Biochemist: The target is an HMA domain-containing protein from Pseudomonadota: MYHLNVEDVTCGHCAATVEKAVKAADPKAKVAVNLEAKTASIESDIGPDVFIAAIEDAGYRASFKKSCCSHVD

The starting binder is an antibody Fv, with its heavy chain (HC) and light chain (LC) each numbered sequentially: VH: QVQLVQSGAEVKKPGASVKVSCKASGYTFTKAIMHWVRQAPGQGLEWMGRILLFNGSTKYAPRLQDRVTMTRDTSTSTVYMELSSLRSEDTAVYYCARSWEFSLDYWGQGTTVTVSS VL: DVVMTQSPLSLPVTLGQPASISCKSSQSIDDSDGNTFLNWFQQRPGQSPRRLIYWISNRASGVPDRFSGSGSGTDFTLKISRVEAEDVGVYYCMQYLGSRITFGQGTRLEIK

The two are predicted to dock like this:
Amino acid sequence: MYHLNVEDVTCGHCAATVEKAVKAADPKAKVAVNLEAKTASIESDIGPDVFIAAIEDAGYRASFKKSCCSHVD
Amino acid sequence: QVQLVQSGAEVKKPGASVKVSCKASGYTFTKAIMHWVRQAPGQGLEWMGRILLFNGSTKYAPRLQDRVTMTRDTSTSTVYMELSSLRSEDTAVYYCARSWEFSLDYWGQGTTVTVSS
Amino acid sequence: DVVMTQSPLSLPVTLGQPASISCKSSQSIDDSDGNTFLNWFQQRPGQSPRRLIYWISNRASGVPDRFSGSGSGTDFTLKISRVEAEDVGVYYCMQYLGSRITFGQGTRLEIK
């Protein structure tokens, strides 16, 4: 699991659009958008660069959210 | 294991077009980004552009934007790069390379394109 | 666009001695979360490039530990602790930001 920053996602419709973009890239991905944190959490076996590109195609900016050293990878 | 196998060498005249193929195997084709990079004789690496394989969306280097077209065929797991209005300075080895985690982890063997009159 | 500048462009090294290659970006290549996707590639004569280092300092699988990467801001370095004969080739840095890529002009490493 990894996280993307989606700073432009401020409403439920925006969240649904981001989730659809992720599912279009990988139908088997599990995705959840947190509107308060402005993050997308993704479970997938493909890399975050594909999903960032897909979300940008859908009209939203995305970036890889760096996991801090307190996590077990 | 991931493999990228490119089409064979091409000799072209100025003004023609070339279309290079890159067949991917060893991973789910649509789950990656494919980049094209070229290298003129004795020169460095030049990024040409990339294609998202699940939907075909492209982004090209501004220098080449009006001459390059990238497409893919998901049924054959193949990416294509076409360069039109060829000039002698387009003589190069053309590589496909797979993007993963913001890096290029696998490269094709290269396709030599020679443009000469 | 971001320009990646390598130095030196030609690097003759005695076998067994260290080598160091600099790569400088014309502007910050950090993304909005502070990630820096700076990569190093090796191209042996007559071969395709192969990945050595990704994300500044992570060695790719199968790359010997005599290769190391470091840097921050706009200044990045590839080091080879002891040069071996098979290290002859051209070394490229590469930045990856916003699905766009820029290569340095390359550093040719030769045994003198």
């Amino acid at each position: 699991m990894y996280h993307l920053n989606v700073e432009d996602v401020t409403c439920g419709h925006c969240a649904a659009t981001v989730e659809k973009a992720v599912k279009a890239a990988d139908p088997k991905a599990k995705v959840a958008v947190n509107l308060e944190a402005k993050t997308a959490s993704i479970e997938s076996d493909i890399g975050p660069d594909v999903f960032i590109a897909a979300i940008e195609d859908a009209g939203y900016r995305a970036s890889f959210k760096k996991s801090c050293c307190s996590h077990v990878d | 294991q991931v493999q990228l196998v490119q089409s064979g060498a091409e000799v072209k005249k100025p003004g023609a077009s070339v279309k290079v193929s890159c067949k991917a195997s060893g991973y789910t084709f649509t789950k990656a980004i494919m980049h094209w990079v070229r290298q003129a004789p004795g020169q460095g690496l030049e990024w040409m552009g990339r294609i998202l394989l699940f939907n075909g969306s492209t982004k090209y280097a501004p220098r080449l934007q009006d001459r390059v077209t990238m497409t893919r065929d998901t049924s054959t797991s193949t990416v294509y790069m076409e360069l039109s209005s060829l000039r002698s300075e387009d003589t190069a080895v053309y590589y496909c390379a797979r993007s993963w985690e913001f890096s290029l982890d696998y490269w094709g063997q290269g396709t030599t394109v020679t443009v000469s009159s | 666009d971001v320009v990646m500048t390598q130095s030196p462009l030609s690097l003759p090294v005695t076998l067994g001695q260290p080598a160091s290659i600099s790569c400088k970006s014309s502007q910050s290549i950090d993304d909005s979360d502070g990630n820096t996707f700076l990569n190093w590639f090796q191209q042996r004569p007559g071969q395709s490039p192969r990945r050595l280092i990704y994300w500044i300092s992570n060695r790719a699988s199968g790359v010997p530990d005599r290769f190391s990467g470091s840097g921050s801001g706009t200044d990045f370095t590839l080091k080879i602790s002891r040069v071996e004969a098979e290290d002859v080739g051209v070394y490229y840095c590469m930045q990856y930001l916003g699905s766009r890529i820029t290569f340095g002009q390359g550093t040719r490493l030769e045994i003198k």

Structural biologist: Every structure and outcome here is predicted, and none comes from a measurement.

Biochemist: What does LC D31N do?

Structural biologist: It is predicted to be neutral, so the starting design remains our template, the best so far. LC Asp31, in CDR-L1, only grazes target Ser63 and Phe64. Asn adds a hydrogen bond to the backbone of target Phe64, but LC Asp33 loses its bond to the backbone of target Lys66. The changes may cancel.

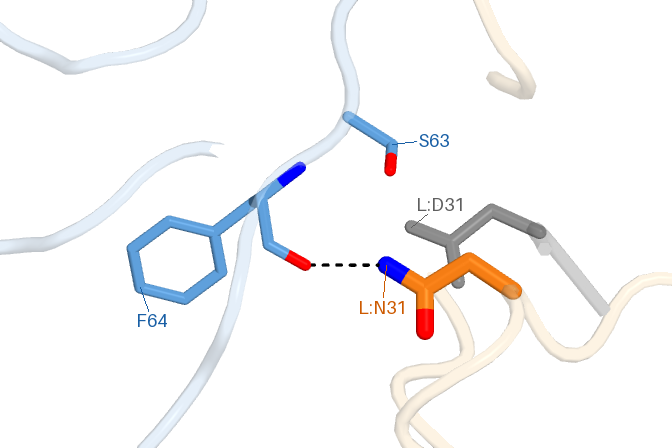
LC D31N is shown near target Ser63 and Phe64, with the old side chain gray, the new one orange and target residues blue. The close-ups each come from a single predicted structure, whose polar contacts are dashed; the description keeps to bonds found in a majority of the models.

Biochemist: How about HC I33T with LC D33N?

Structural biologist: Predicted affinity decreases. HC Ile33, in CDR-H1, rests against target Val50, which the smaller, more polar Thr hardly reaches. LC Asn33 gains hydrogen bonds to target Ser63 and the Phe64 backbone, while giving up the one to Lys66. Poorer hydrophobic packing may outweigh those gains, but neither swap is tested alone.

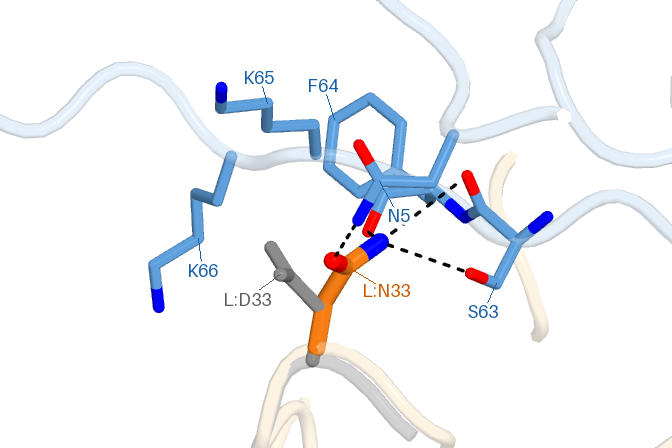
LC D33N appears with target Asn5 and Ser63 through Lys66.

Biochemist: And LC D33F together with LC F37I?

Structural biologist: Predicted binding stays about the same. In CDR-L1, Phe33 lies against target Asn5, replacing the hydrogen bonds Asp makes to Asn5 and the Lys66 backbone. LC Ile37 loses the ring's contact with target Phe64. These contacts seem negotiable, although one swap could be compensating for the other.

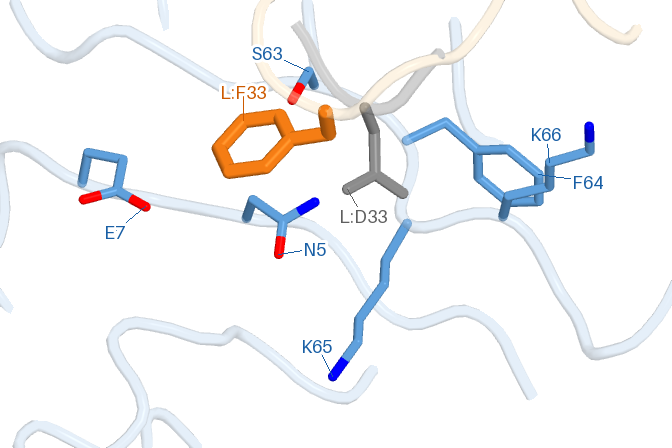
LC D33F is drawn beside target Asn5, Glu7 and Ser63 through Lys66.

Biochemist: What happens with HC F102A?

Structural biologist: That swap is expected to hurt. HC Phe102, in CDR-H3, nestles among target Pro48, Asp49, Ile52 and Phe64. Ala keeps the backbone hydrogen bond to Asp49 but loses the packing, probably because a methyl group cannot cover this largely hydrophobic patch. New contacts elsewhere do not make up the difference.

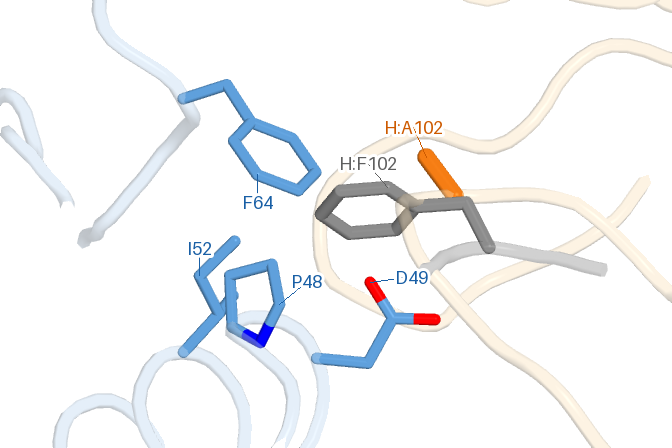
HC F102A is shown among target Pro48, Asp49, Ile52 and Phe64.

Biochemist: What about HC W100F, in the same loop?

Structural biologist: The prediction is neutral. HC Trp100 only skims target Asp45, Ile46, Gly47 and Asp49, and Phe retains a faint contact with Asp49. The larger ring apparently contributes little that the smaller one cannot.

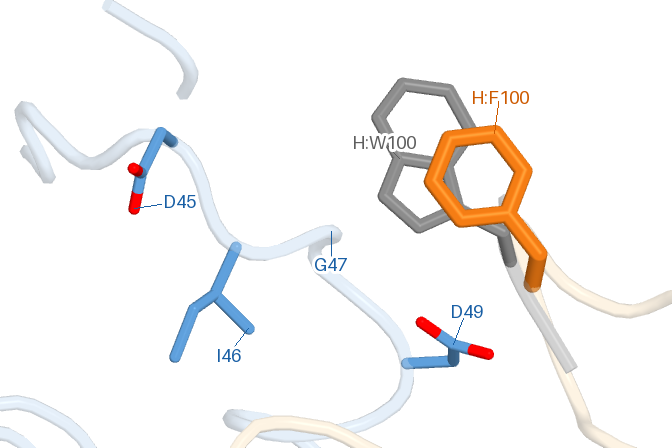
HC W100F appears beside target Asp45, Ile46, Gly47 and Asp49.

Biochemist: Suppose the mutant carries HC I33N and HC W100K.

Structural biologist: It is predicted to weaken binding. HC Asn33 no longer sits firmly against target Val50, HC Lys100 forms no salt bridge with nearby target Asp49, and HC Phe102 loses its backbone hydrogen bond to Asp49. A polar residue at HC position 33 again accompanies a loss, though the Lys may share the blame.

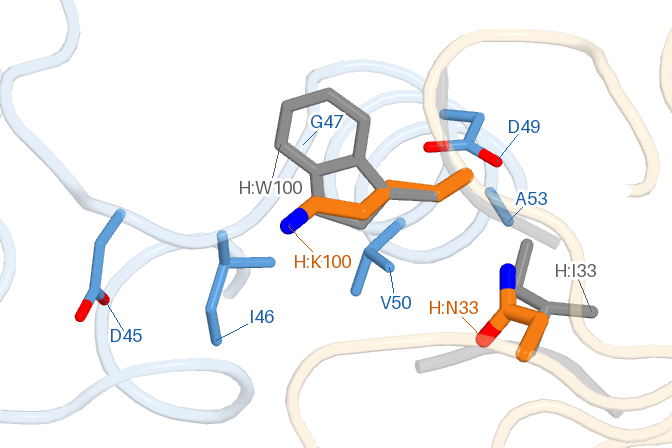
HC I33N and W100K are drawn with target Asp45, Ile46, Gly47, Asp49, Val50 and Ala53.

Biochemist: How do HC F54L and HC F102I fare together?

Structural biologist: They give a large predicted loss. HC Phe54, in CDR-H2, spans target Ala24, Ala25 and Ala54, whereas Leu reaches only Ala25. HC Ile102 keeps the same partners as Phe, yet CDR-L1 loses hydrogen bonds to target Ser63, Phe64 and Lys66. Flat rings may seat the binder better than branched side chains, but the pair does not reveal which swap matters more.

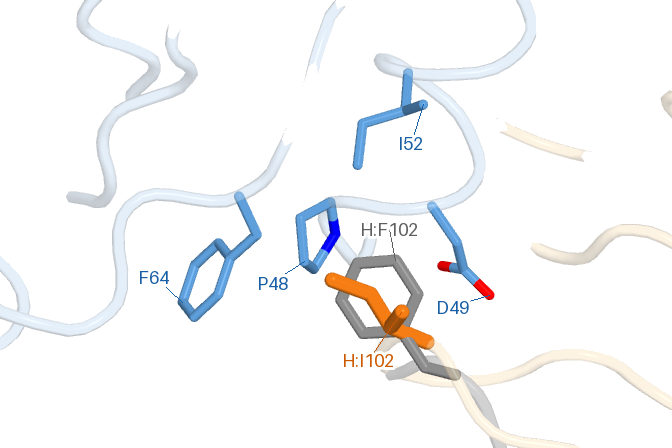
HC F102I is shown with target Pro48, Asp49, Ile52 and Phe64.

Biochemist: And HC W100F combined with LC W55T?

Structural biologist: Predicted affinity is essentially unchanged. HC Phe100 remains at the fringe, near target Gly47 and Asp49. LC Trp55, in CDR-L2, leans on target Phe64, while Thr makes no lasting contact. Since HC W100F alone is neutral, the LC Trp55 contact looks dispensable here.

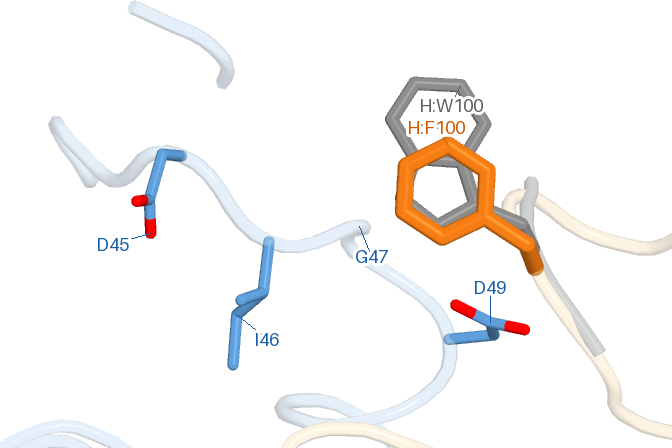
HC W100F is pictured near target Asp45, Ile46, Gly47 and Asp49.

Biochemist: What does HC L52N do?

Structural biologist: It is predicted to be strongly deleterious. HC Leu52, in CDR-H2, sits against Ala53 on a target helix. With Asn, the binder cannot be placed reliably, so there are no new contacts to interpret. A polar amide plausibly suits this nonpolar surface poorly, since burying it costs hydrogen bonds to water.

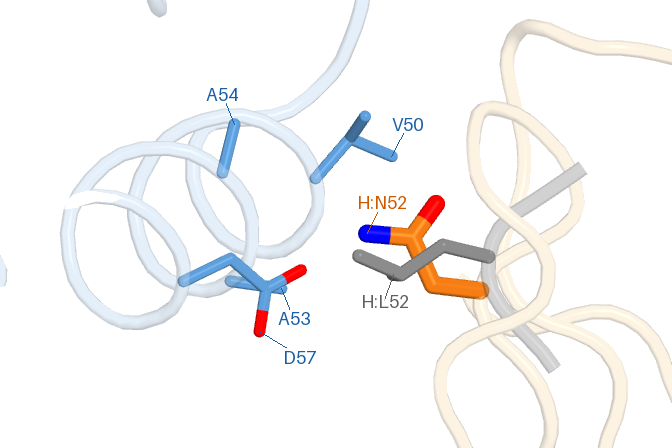
HC L52N appears with target Val50, Ala53, Ala54 and Asp57.

Biochemist: What about HC L52E with LC Y96F?

Structural biologist: Predicted affinity falls sharply, and again the modelled complex is too uncertain to read. In the template, LC Tyr96 of CDR-L3 only brushes target Asp49. Replacing the Leu against target Ala53 with a charge is the likelier cause, given HC L52N, although this mutant does not isolate it.

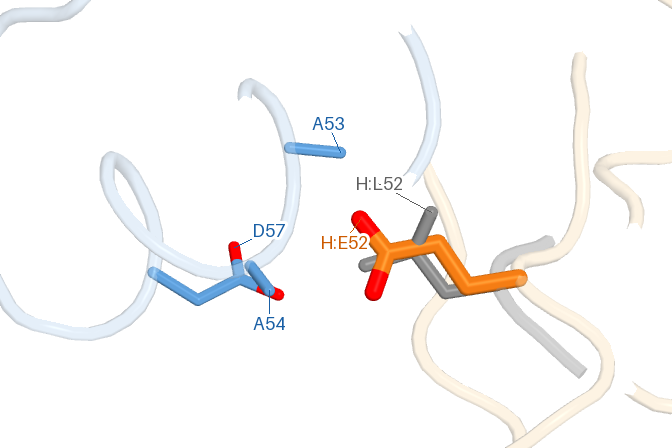
HC L52E is drawn near target Ala53, Ala54 and Asp57.

Biochemist: How does HC F102N compare with the template?

Structural biologist: It is a predicted loss. Asn makes only glancing contact with target Asp49 and Ile52, giving up both the ring's packing and the backbone hydrogen bond. Neighboring loop residues pick up contacts, but as with Ala, leaving the hydrophobic patch uncovered seems to cost more.

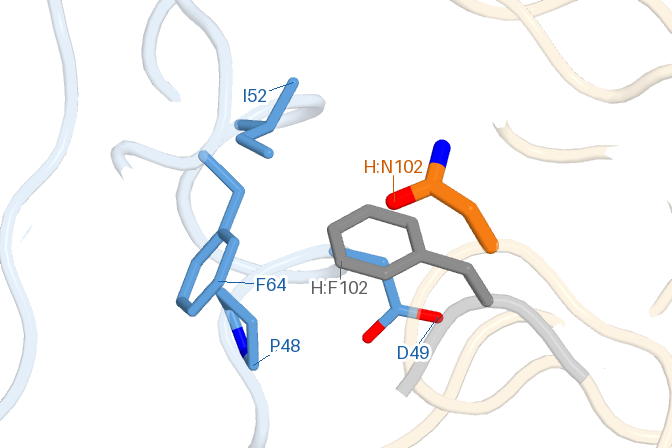
HC F102N is shown beside target Pro48, Asp49, Ile52 and Phe64.

Biochemist: And LC D31L?

Structural biologist: This one is predicted to weaken binding. Leu lacks even the light contact Asp has with target Ser63 and Phe64, and neighboring LC Ser32 loses its hydrogen bond to Ser63. Because Asn is tolerated here, a small polar side chain may matter more than the charge.

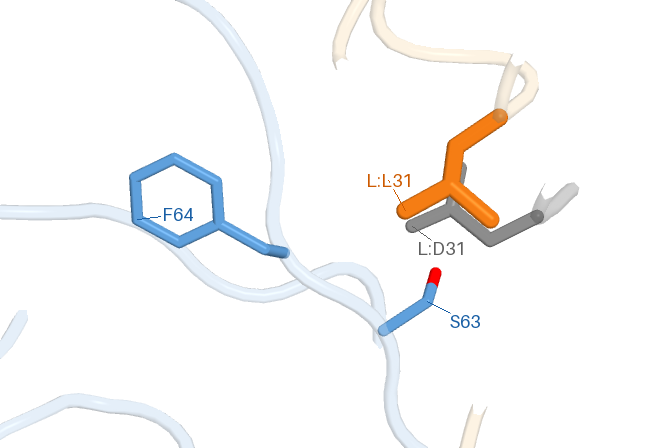
LC D31L appears near target Ser63 and Phe64.

Biochemist: What comes of HC A32H?

Structural biologist: It is predicted to be beneficial, and this mutant becomes the template. At this CDR-H1 position, both Ala and His only graze target Val50, and HC Phe102 actually loses its backbone hydrogen bond to target Asp49. The contacts do not explain the gain.

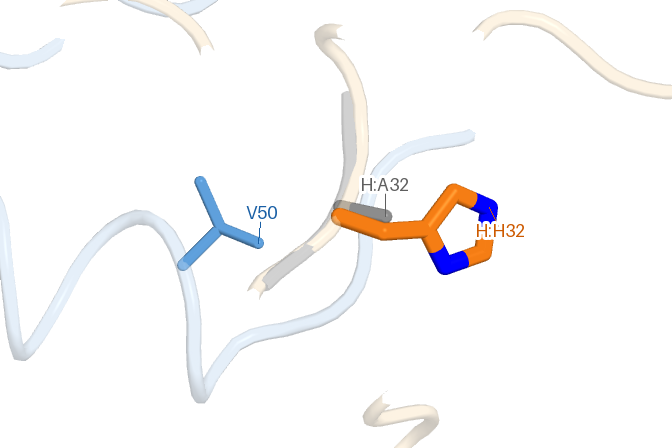
HC A32H is drawn beside target Val50.

Biochemist: On that template, what does HC E101N do?

Structural biologist: Predicted affinity increases, so the swap is carried forward. Glu and Asn at this CDR-H3 position both bond to target Asp49 through their backbone. HC Phe102 regains its own bond to Asp49, while LC Trp55 slips off target Phe64. Removing a negative charge near Asp49 may ease repulsion and let the loop settle.

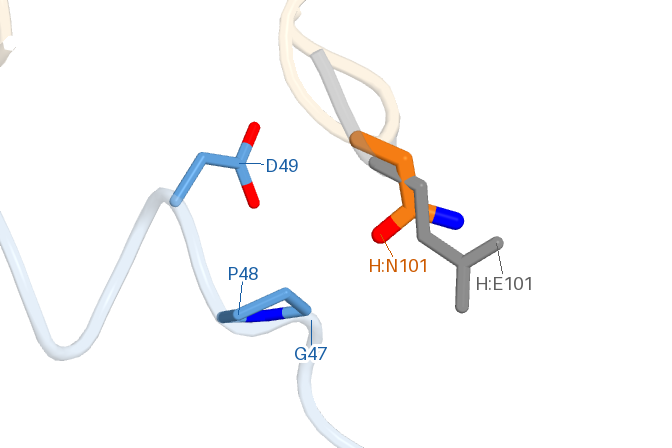
HC E101N is shown with target Gly47, Pro48 and Asp49.

Biochemist: How about HC N55S with HC W100D?

Structural biologist: The pair is expected to help, and both swaps join the template. In CDR-H2, Ser55 just reaches target Asp57, where Asn has no stable contact. HC Asp100, like Trp, only skims target Asp49. HC Leu52 gains packing with target Val50 and LC Trp55 returns to target Phe64, although HC Arg50 loses a salt bridge to target Asp57. The benefit may be indirect and cannot be assigned to either swap. An added acid near Asp49 also cautions against a simple charge rule for CDR-H3.

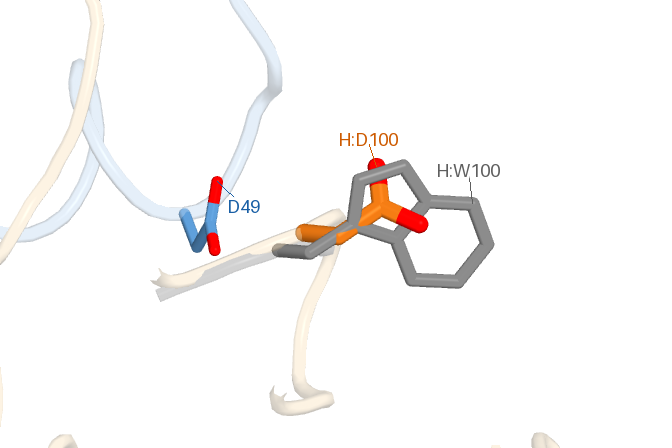
HC W100D appears next to target Asp49.

Biochemist: What happens with HC L52R?

Structural biologist: It is predicted to weaken binding greatly. Leu now lies across target Val50, Ala53 and Ala54. Arg makes a salt bridge to target Asp57 but leaves Val50, and HC Phe54 loses contact with target Ala54. Together with the Asn and Glu mutants, this suggests that a compact hydrophobic fit matters more here than an added charge pair.

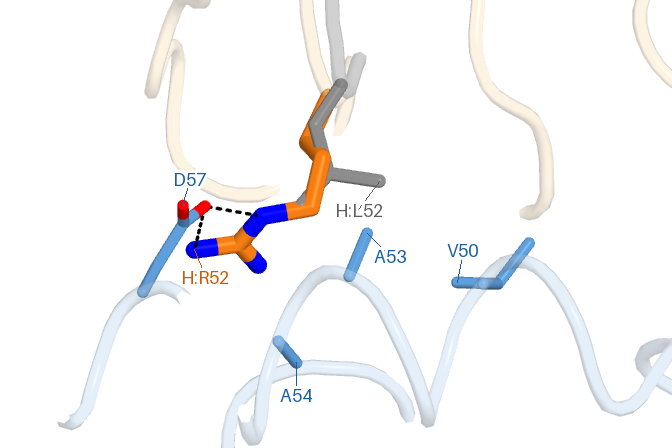
HC L52R is pictured with target Val50, Ala53, Ala54 and Asp57.

Biochemist: And HC K31W with HC I33V?

Structural biologist: That mutant is predicted to be deleterious. In CDR-H1, Trp31 rests on target Asp45 and Ile46 but cannot form the salt bridge Lys makes with Asp45. HC Val33 still meets target Val50, while HC Leu52 loses it. The bulkier Trp or the shorter Val could be disturbing the fit.

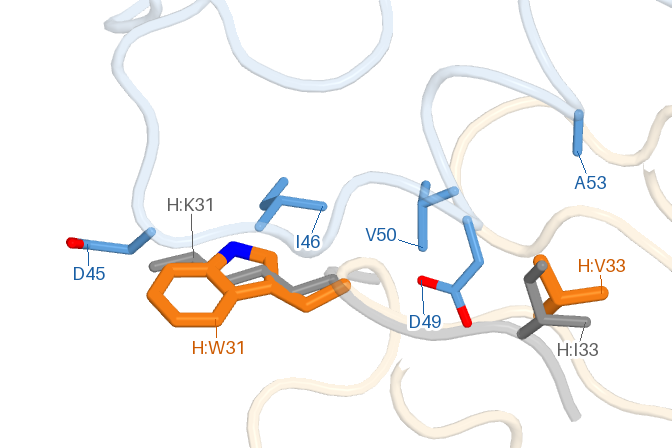
HC K31W and I33V are shown with target Asp45, Ile46, Asp49, Val50 and Ala53.

Biochemist: What about HC K31A alone?

Structural biologist: It is predicted to be neutral, and the template stays. Ala keeps the contact with target Ile46 and drops the salt bridge to target Asp45. That bridge therefore seems to add little, and its loss alone is unlikely to explain the previous mutant.

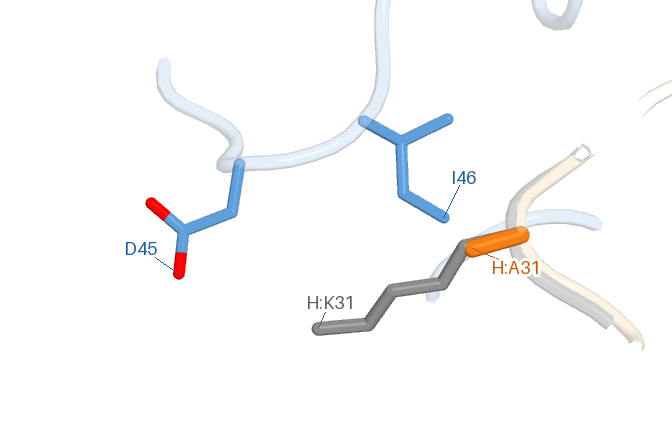
HC K31A is drawn beside target Asp45 and Ile46.

Biochemist: Which design comes out best overall?

Structural biologist: The one carrying HC A32H, N55S, W100D and E101N, with the LC unchanged. It is predicted to bind far better than the start, and its interface is modelled with confidence: VH: QVQLVQSGAEVKKPGASVKVSCKASGYTFTKHIMHWVRQAPGQGLEWMGRILLFSGSTKYAPRLQDRVTMTRDTSTSTVYMELSSLRSEDTAVYYCARSDNFSLDYWGQGTTVTVSS VL: DVVMTQSPLSLPVTLGQPASISCKSSQSIDDSDGNTFLNWFQQRPGQSPRRLIYWISNRASGVPDRFSGSGSGTDFTLKISRVEAEDVGVYYCMQYLGSRITFGQGTRLEIK

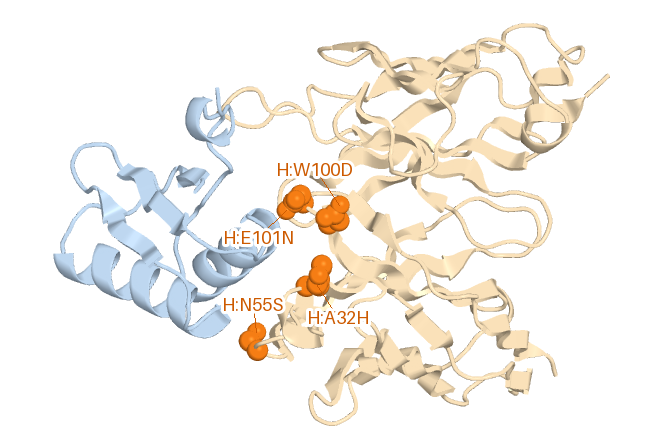
The whole final complex is shown with the target pale blue, the binder pale orange and side chains that differ from the start as orange spheres.

Biochemist: So what does this target want from a binder?

Structural biologist: The predictions favor hydrophobic side chains against its helical surface. The clearest cases are Leu at HC 52, over target Val50, Ala53 and Ala54, and Phe at HC 102, among target Pro48, Asp49, Ile52 and Phe64. Ile at HC 33 and Phe at HC 54 also appear preferred, though that evidence comes only from paired swaps.

Around this core, the favored design has CDR-H3 backbone hydrogen bonds to target Asp49 and polar CDR-L1 contacts along target Ser63 to Lys66. Its predicted gains come from side chains with little direct contact: His at HC 32, Asn at HC 101, and Ser at HC 55 together with Asp at HC 100. The HC Lys31 salt bridge and the LC Trp55 ring look optional.

The predictions argue against polar or charged residues at HC 52, even one that forms a salt bridge, and against small or polar residues at HC 102. They also favor keeping LC 31 small and polar, as Asp or Asn, and avoiding Leu there.